The target was tumor necrosis factor from Galeoidea.

Target sequence: MGFENESIVIPVAGFYYVYSQVAFVGVNCSKDSLVLESKILYKSPRYDMNLRLELMEVTESVCESANARLKWHRSLRQGGVFRLEKGTHLSVKISPRDKAEMESHKTYFGAFKLQ

Starting nanobody, numbered sequentially along the chain: QVQLQESGGGLVQAGGSLRLSCAASGRTYNINANAWFRQTPGKEREFVAAINLSNGKTLYADSVKGRLTISRGNAKNTVSLQMNVLKPDDTAVYYCAAIVRQRNEIRRYWGQGTQVTVSS

Predicted structure:
């Protein structure tokens, strides 16, 4: 669970490009559809509470009824520019975890400061 | 660009109950969370309860667990704090806060506060 336990701490206030990619794979779709989800969460030191909130979220449905497949792949990508303050913690939550591929070239998360 | 108005405060005897309400107006579509804080004279404002509006997850300060409940209100853009088994130590000004994610910014807005007084 290293990926979801990792946190990026913003070192200097400013505008940041924040991004993630999460690769998912599965086989033998069940009758129920499956929703893939990747959230980038934030926690600001200003708010004096230990609650992570959604900064960005991307979802995709797979295994929809008539389109079931034996094997499927999906990569969920998201990114955006945000003004973040020093000490903001960024992290990623993914669902379902057991369908995620954790190789670093397929699943990664980052932020870099814009000038 | 979010205004918050608390209501429901007042005087109550120990063991009693109050229900606080917080109504948001303005650009309310980007509110990520609502929270309640309280402040007594001479002390810093302290966290009481919060709710993540995207998933309903709640968080409480240890001092109020089991007695206070934060929830969405019945009216649109409202949040409630149900306060049961009140103690004199709960006497404070209670402030509603909203955490707003608007485009590229995250901001916190405060209401004006409502007084809760719990008498022995």
């Amino acid at each position: 669970m290293g990926f979801e336990n990792e946190s990026i701490v913003i070192p200097v206030a400013g505008f940041y490009y924040v991004y993630s990619q999460v690769a998912f794979v599965g086989v033998n779709c069940s009758k129920d559809s499956l929703v893939l989800e990747s959230k980038i969460l934030y926690k600001s030191p200003r708010y004096d509470m230990n609650l992570r909130l959604e900064l960005m979220e991307v979802t995709e449905s797979v295994c929809e009824s008539a389109n079931a497949r034996l094997k499927w792949h999906r990569s969920l990508r998201q990114g955006g520019v945000f003004r973040l303050e020093k000490g903001t913690h960024l992290s990623v939550k993914i669902s379902p975890r057991d369908k995620a591929e954790m190789e670093s070239h397929k699943t990664y998360f980052g932020a870099f400061k814009l000038q | 660009q979010v205004q918050l108005q608390e209501s429901g405060g007042g005087l109550v005897q120990a063991g009693g109950s109050l229900r606080l309400s917080c109504a948001a107006s303005g650009r309310t579509y980007n509110i990520n969370a609502n929270a309640w804080f309280r402040q007594t004279p001479g002390k810093e404002r302290e966290f009481v309860a919060a709710i993540n509006l995207s998933n309903g997850k709640t968080l409480y300060a240890d001092s109020v667990k089991g007695r206070l409940t934060i929830s969405r209100g019945n009216a649109k853009n409202t949040v409630s704090l149900q306060m049961n088994v009140l103690k004199p130590d709960d006497t404070a000004v209670y402030y509603c806060a909203a955490i707003v994610r608007q485009r590229n910014e995250i901001r916190r807005y405060w209401g004006q506060g409502t007084q809760v007084t719990v008498s022995s």

All structures and binding effects described here were computed, not measured.

The first mutant combined N32L, I99V and R108Q. The nanobody's N32 had hydrogen-bonded to target Y42 and the E54 backbone, I99 had packed against Y47, M49 and L53, and R108 had bonded to the R46 backbone and rested on Y47. Adding these mutations was predicted to weaken binding. L32 reached target L53, but the hydrogen bonds from 32 and 108 disappeared and the shorter V99 lost M49, which together probably explained the decline.

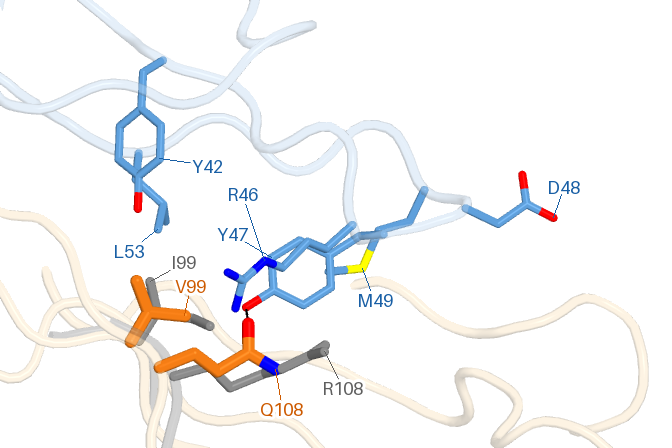
I99V and R108Q near target Y42, R46, Y47, M49 and L53, with old side chains gray, new ones orange and target residues blue. Each close-up shows one of several predicted models, with close polar atoms joined by dashes; only those that persist from model to model count as bonds in the text.

Next came N52F and S54P in CDR2. Both original residues had hydrogen-bonded to target E54, and N52 also touched L53. This variant was predicted to bind far more weakly than the running best, still the starting design. It could not be placed reliably, perhaps because neither new side chain can donate a hydrogen bond to glutamate.

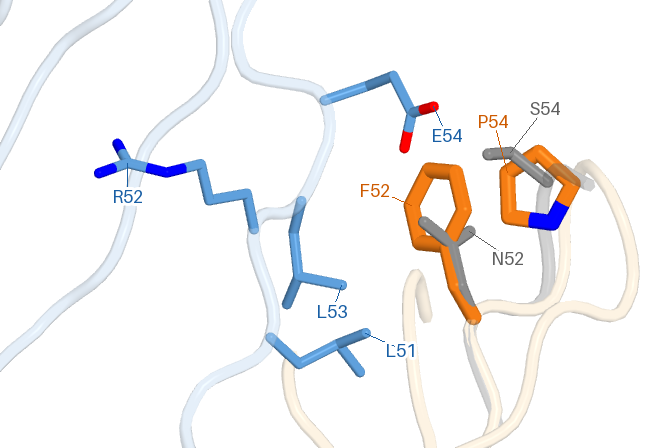
N52F and S54P beside target R52, L53 and E54.

N104D and R108N altered CDR3. N104 had packed on target V81 and bonded to the V81 and R83 backbones, while R108 held R46 and Y47. The substitutions sharply reduced predicted affinity and left no dependable pose. Aspartate lacks asparagine's hydrogen-bond donor, which may have mattered at V81.

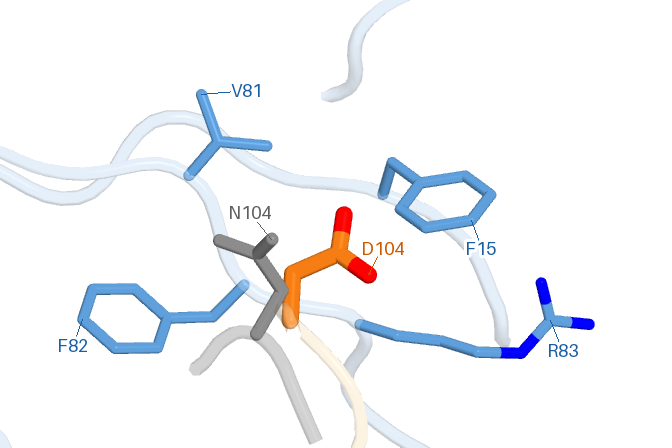
N104D near target F15, V81, F82 and R83.

I106Y and R108Y replaced the residues lying against target Y42 and Y47, respectively. Adding them made little difference to predicted binding, and they were not kept. The nanobody docked differently, with Y106 on target Y17, Y19 and F112, and Y108 on F112 and the Q115 backbone, so the tie said little about the original site.

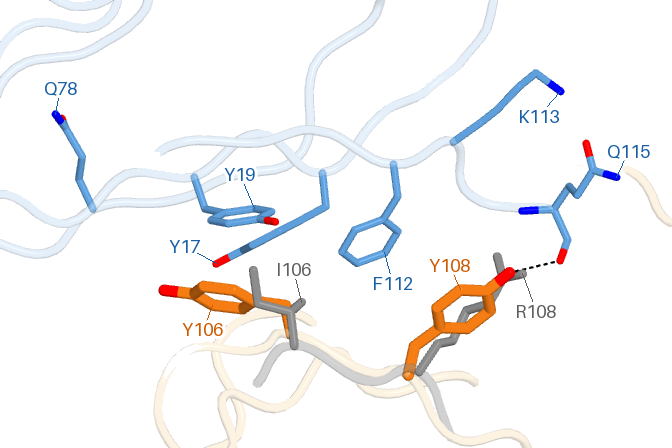
I106Y and R108Y near target Y17, Y19, F112 and Q115.

N52G, L59I and R107N followed. N52 had contacted target L53 and E54, L59 had lain on N50 and L51, and R107 had no consistent partner. The variant was a weaker predicted binder, with an uncertain pose. Removing the side chain at 52 was one plausible cause.

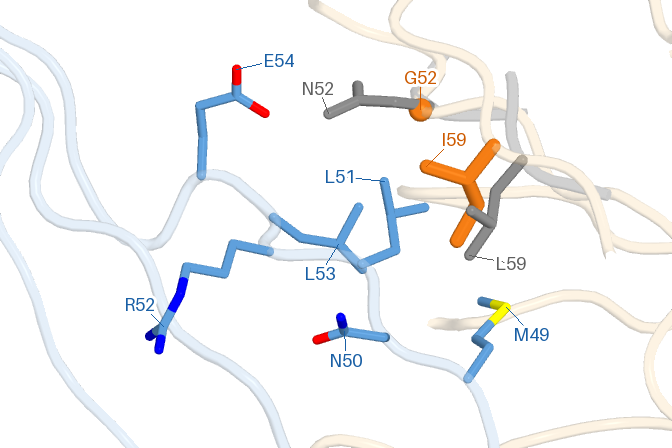
L59I and N52G beside target N50, L51, L53 and E54.

The next mutant carried A50L, I99V and I106V. A50 had only grazed target M49 and L51, I99 had covered Y47, M49 and L53, and I106 had met Y42. These substitutions greatly lowered predicted affinity, and no convincing complex emerged. Shortening both isoleucines may have loosened the hydrophobic packing, though crowding by L50 was also possible.

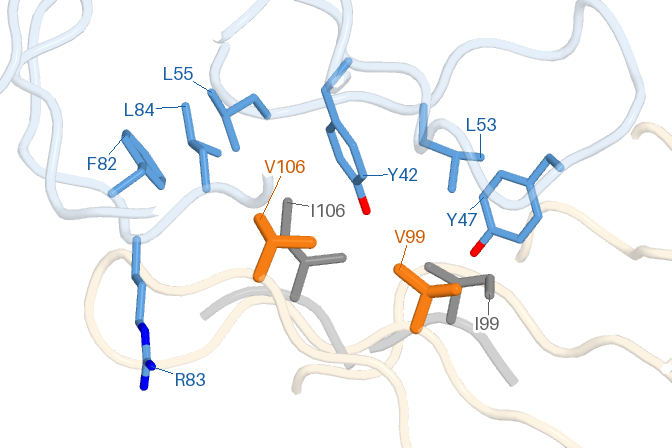
I99V and I106V near target Y42, Y47, L53 and L55.

R101Y was paired with I106V. R101 had bonded to the target's L55 backbone and packed on L55 and F82, while I106 touched Y42. Adding the pair was expected to weaken binding. The pose changed, putting both residues against target Y17 and Y19, which suggested that the original site had become less favorable.

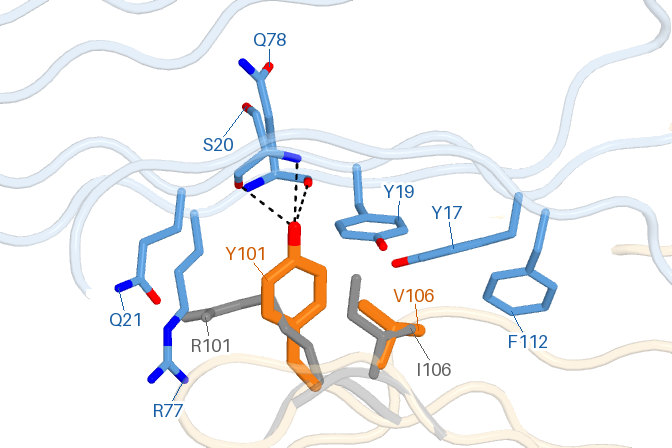
R101Y and I106V near target Y17, Y19, R77, Q78 and F112.

N32Q and I106F enlarged the asparagine that bonded to target Y42 and E54 and the isoleucine that packed on Y42. This variant was a stronger predicted binder and became the running best. Q32 preserved the hydrogen bonds, while F106 spread across target Y42, L55 and F82 and made backbone bonds to R46 and Y47. The nanobody's N52 also picked up the target's R52 backbone. The ring probably filled this hydrophobic patch better, although Q32 may have contributed.

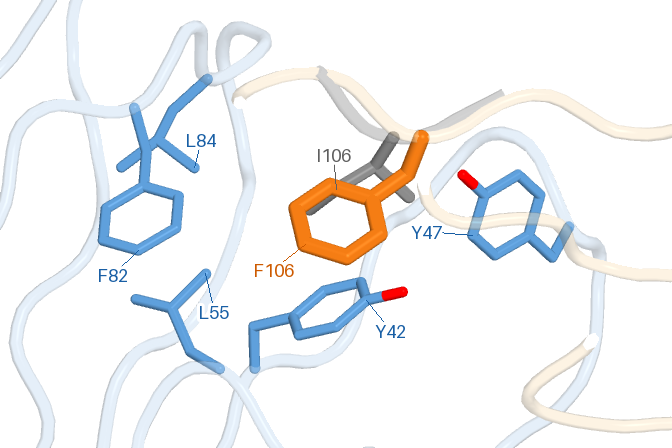
I106F among target Y42, Y47, L55 and F82.

On that background came A33V, N104P and F106R. A33 had packed on target L53, N104 had lain along V81 to R83, and F106 had covered Y42, L55 and F82. The substitutions cut predicted affinity severely, with no trustworthy pose. A charge in that hydrophobic patch seemed the likeliest problem.

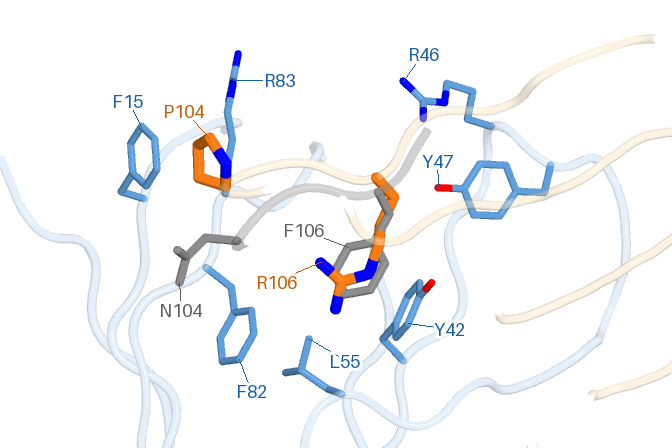
F106R and N104P near target F15, Y42, L55, F82 and R83.

I99W, R101L and N104P were then combined. I99 had touched target Y47, M49 and L53, R101 had engaged F82 and the L55 backbone, and N104 still lay along V81 to R83. Adding these was predicted to tighten binding, and the mutant became the running best. In a shifted pose, W99 covered target M49, L51 and L53, L101 met L55, and P104 packed on F15 and F82 while retaining the backbone bond to R83. Framework F37 gained target Y47, though Q32 lost Y42. Broader nonpolar packing apparently outweighed the lost hydrogen bonds, but no single mutation could be credited.

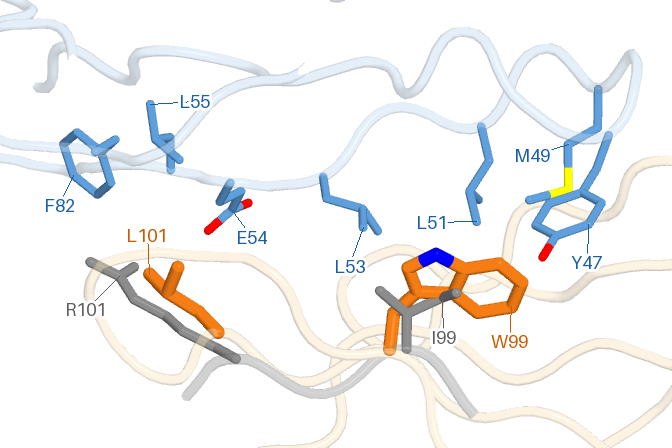
I99W and R101L near target M49, L51, L53 and L55.

N52G and L101Q changed the residues now contacting the target's R52 backbone and L55, respectively. The variant was predicted to bind more weakly than the running best. It docked differently, with Q101 bonding to target Y108, perhaps because both original contacts had been undermined.

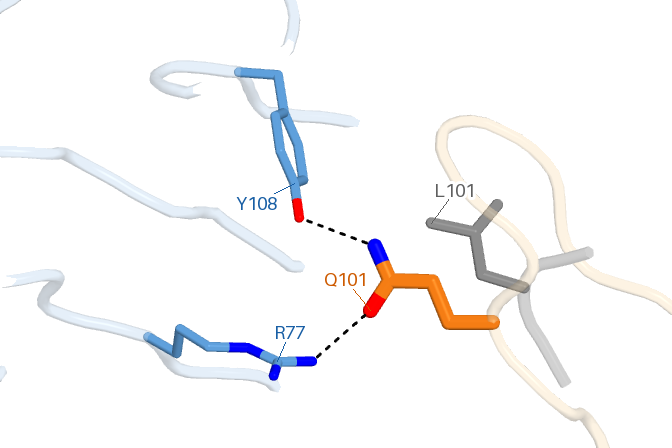
L101Q near target R77 and Y108.

N52T and S54N came next. N52 had bonded to the target's R52 backbone, whereas S54 only brushed E54. The substitutions were roughly neutral for predicted affinity and were set aside. T52 gave up its hydrogen bond while N54 gained one to target E54, plausibly an even trade.

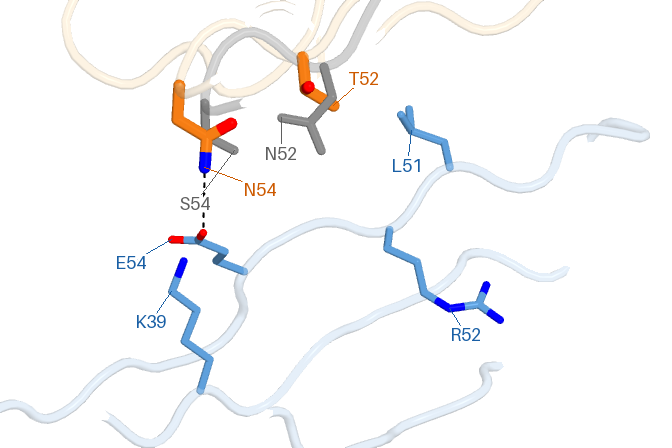
N52T and S54N beside target L51, R52 and E54.

S54L and P104A replaced the serine near target E54 and the proline that sat on F15 and F82 and bonded to the R83 backbone. Adding them was expected to make binding much weaker, and the pose became unreliable. Alanine offers less surface and rigidity than proline, and leucine may have been a poor neighbor for glutamate.

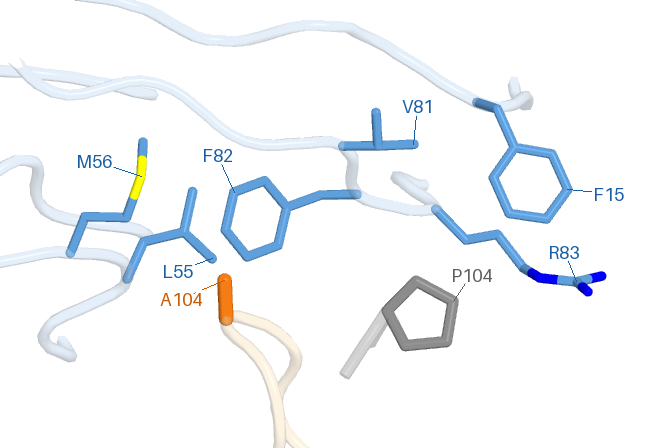
P104A near target F15, V81, F82 and R83.

E105Q and R108L removed opposite charges. E105 had formed a salt bridge with target R83, and R108 had paired with E85 while packing on Y47 and the like-charged R46. This variant was a much weaker predicted binder. The pose shifted, Q105 moved to target Y19, L108 had no stable partner, and contacts with M49, L51 and L55 were lost. Breaking the salt bridges may have let the nanobody slip.

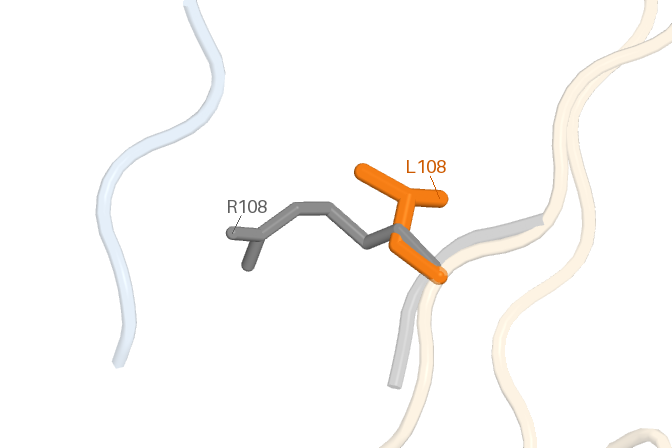
A close-up of R108L, with no target residue near enough to draw.

Another mutant carried Q32L, P104T and F106I. Q32 had held target E54, P104 had lain against F15, F82 and R83, and F106 now covered Y42 and L53 through L55. The substitutions strongly reduced predicted affinity, leaving the complex unresolved. Losing both rings and the amide at 32 probably removed too much of the fit.

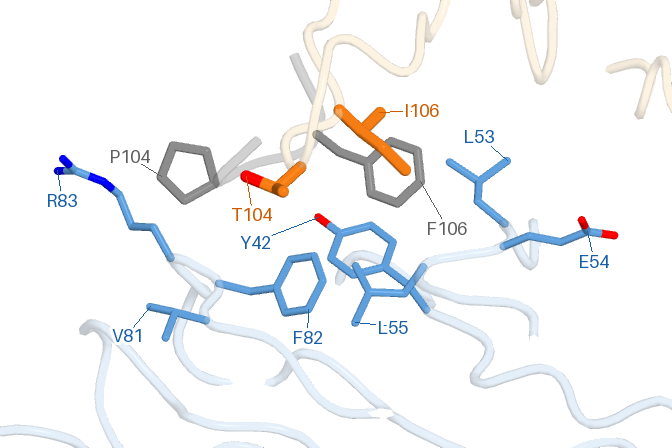
F106I and P104T near target Y42, L53, L55, F82 and R83.

N34R and R108M followed. N34 had no regular contact, while R108 lay among target R46, Y47 and E85. Adding the pair was predicted to tighten binding, giving a new running best. R34 made no steady contact either, and M108 kept Y47 but gave up the E85 salt bridge. Relieving repulsion from R46 may have helped, but leucine had also removed that charge, so methionine's reach, the retained E105 or an indirect effect of R34 could have mattered.

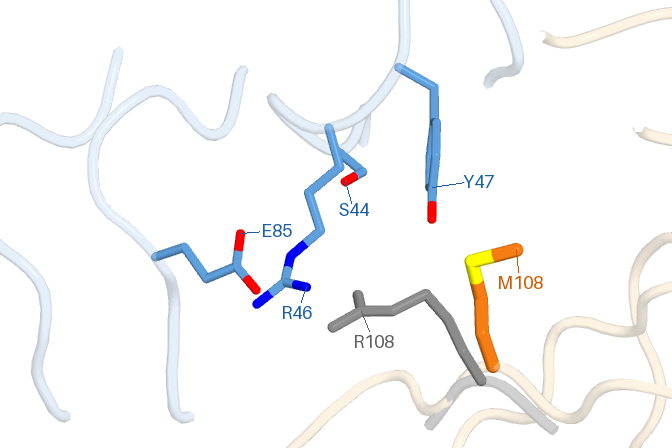
R108M near target R46, Y47 and E85.

S54N, P104T and F106V were tried on this design. S54 had bonded to target E54, P104 had packed on F15 and F82, and F106 had spanned Y42 and L53 through L55. The variant was predicted to bind far more weakly. N54 merely touched E54, T104 kept the R83 backbone bond but traded the aromatic contacts for V81, and V106 reached only Y42. The shrunken hydrophobic contact was the likely cause.

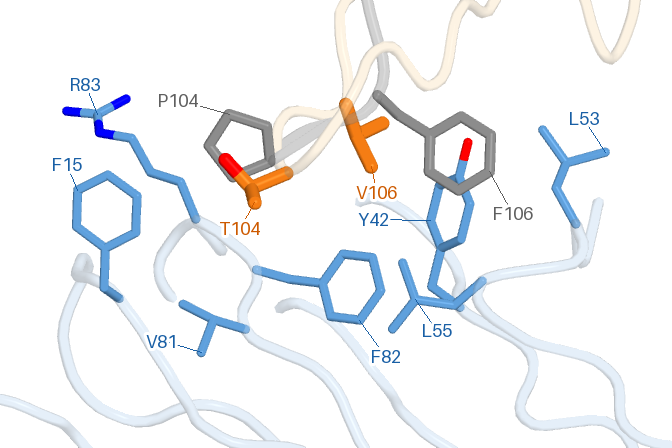
P104T and F106V near target F15, Y42, L55, V81 and F82.

N52D and W99K introduced charges where N52 had bonded to the target's R52 backbone and W99 had covered M49, L51 and L53. The substitutions lowered predicted affinity. D52 lost its hydrogen bond and touched target L53, while K99 bonded to S44, apparently a poor exchange for the tryptophan's packing.

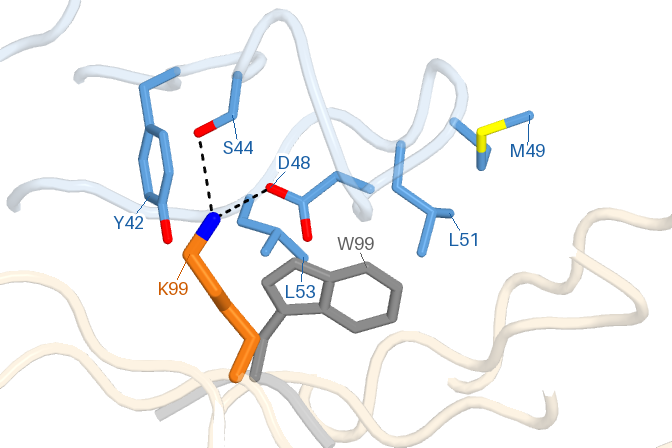
W99K near target S44, M49, L51 and L53.

The best design overall carried N32Q, N34R, I99W, R101L, N104P, I106F and R108M. It was predicted to bind far better than the starting nanobody, with a confidently modelled interface.

Final sequence: QVQLQESGGGLVQAGGSLRLSCAASGRTYNIQARAWFRQTPGKEREFVAAINLSNGKTLYADSVKGRLTISRGNAKNTVSLQMNVLKPDDTAVYYCAAWVLQRPEFRMYWGQGTQVTVSS

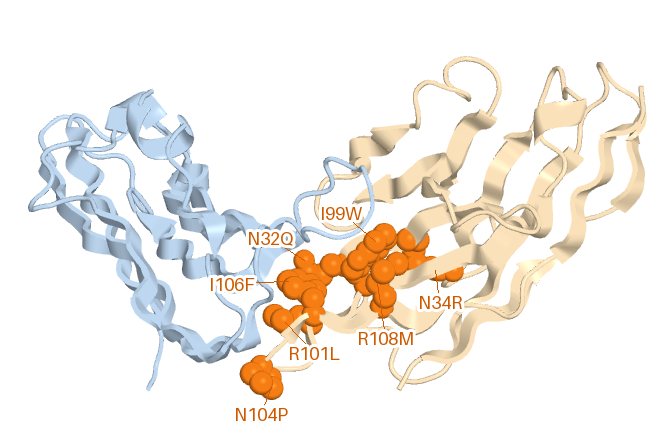
The final complex, with the target pale blue, the nanobody pale orange and the mutated side chains as orange spheres.

Taken together, the predictions favored a largely hydrophobic CDR3: tryptophan at 99 over target M49, L51 and L53, leucine at 101 on L55, proline at 104 against F15 and F82, phenylalanine at 106 across Y42 and L53 through L55, and methionine at 108 on Y47. Around these they favored polar residues, with Q32 and small hydrogen-bonding side chains at 52 and 54 facing target R52 and E54, and E105 beside R83. They disfavored mutants with smaller or charged residues at 99 or 106, a replacement for P104 once it was in place, leucine at 32, or glycine or a bulky ring at 52. Because every mutation was tested in combination, these preferences remained inferences.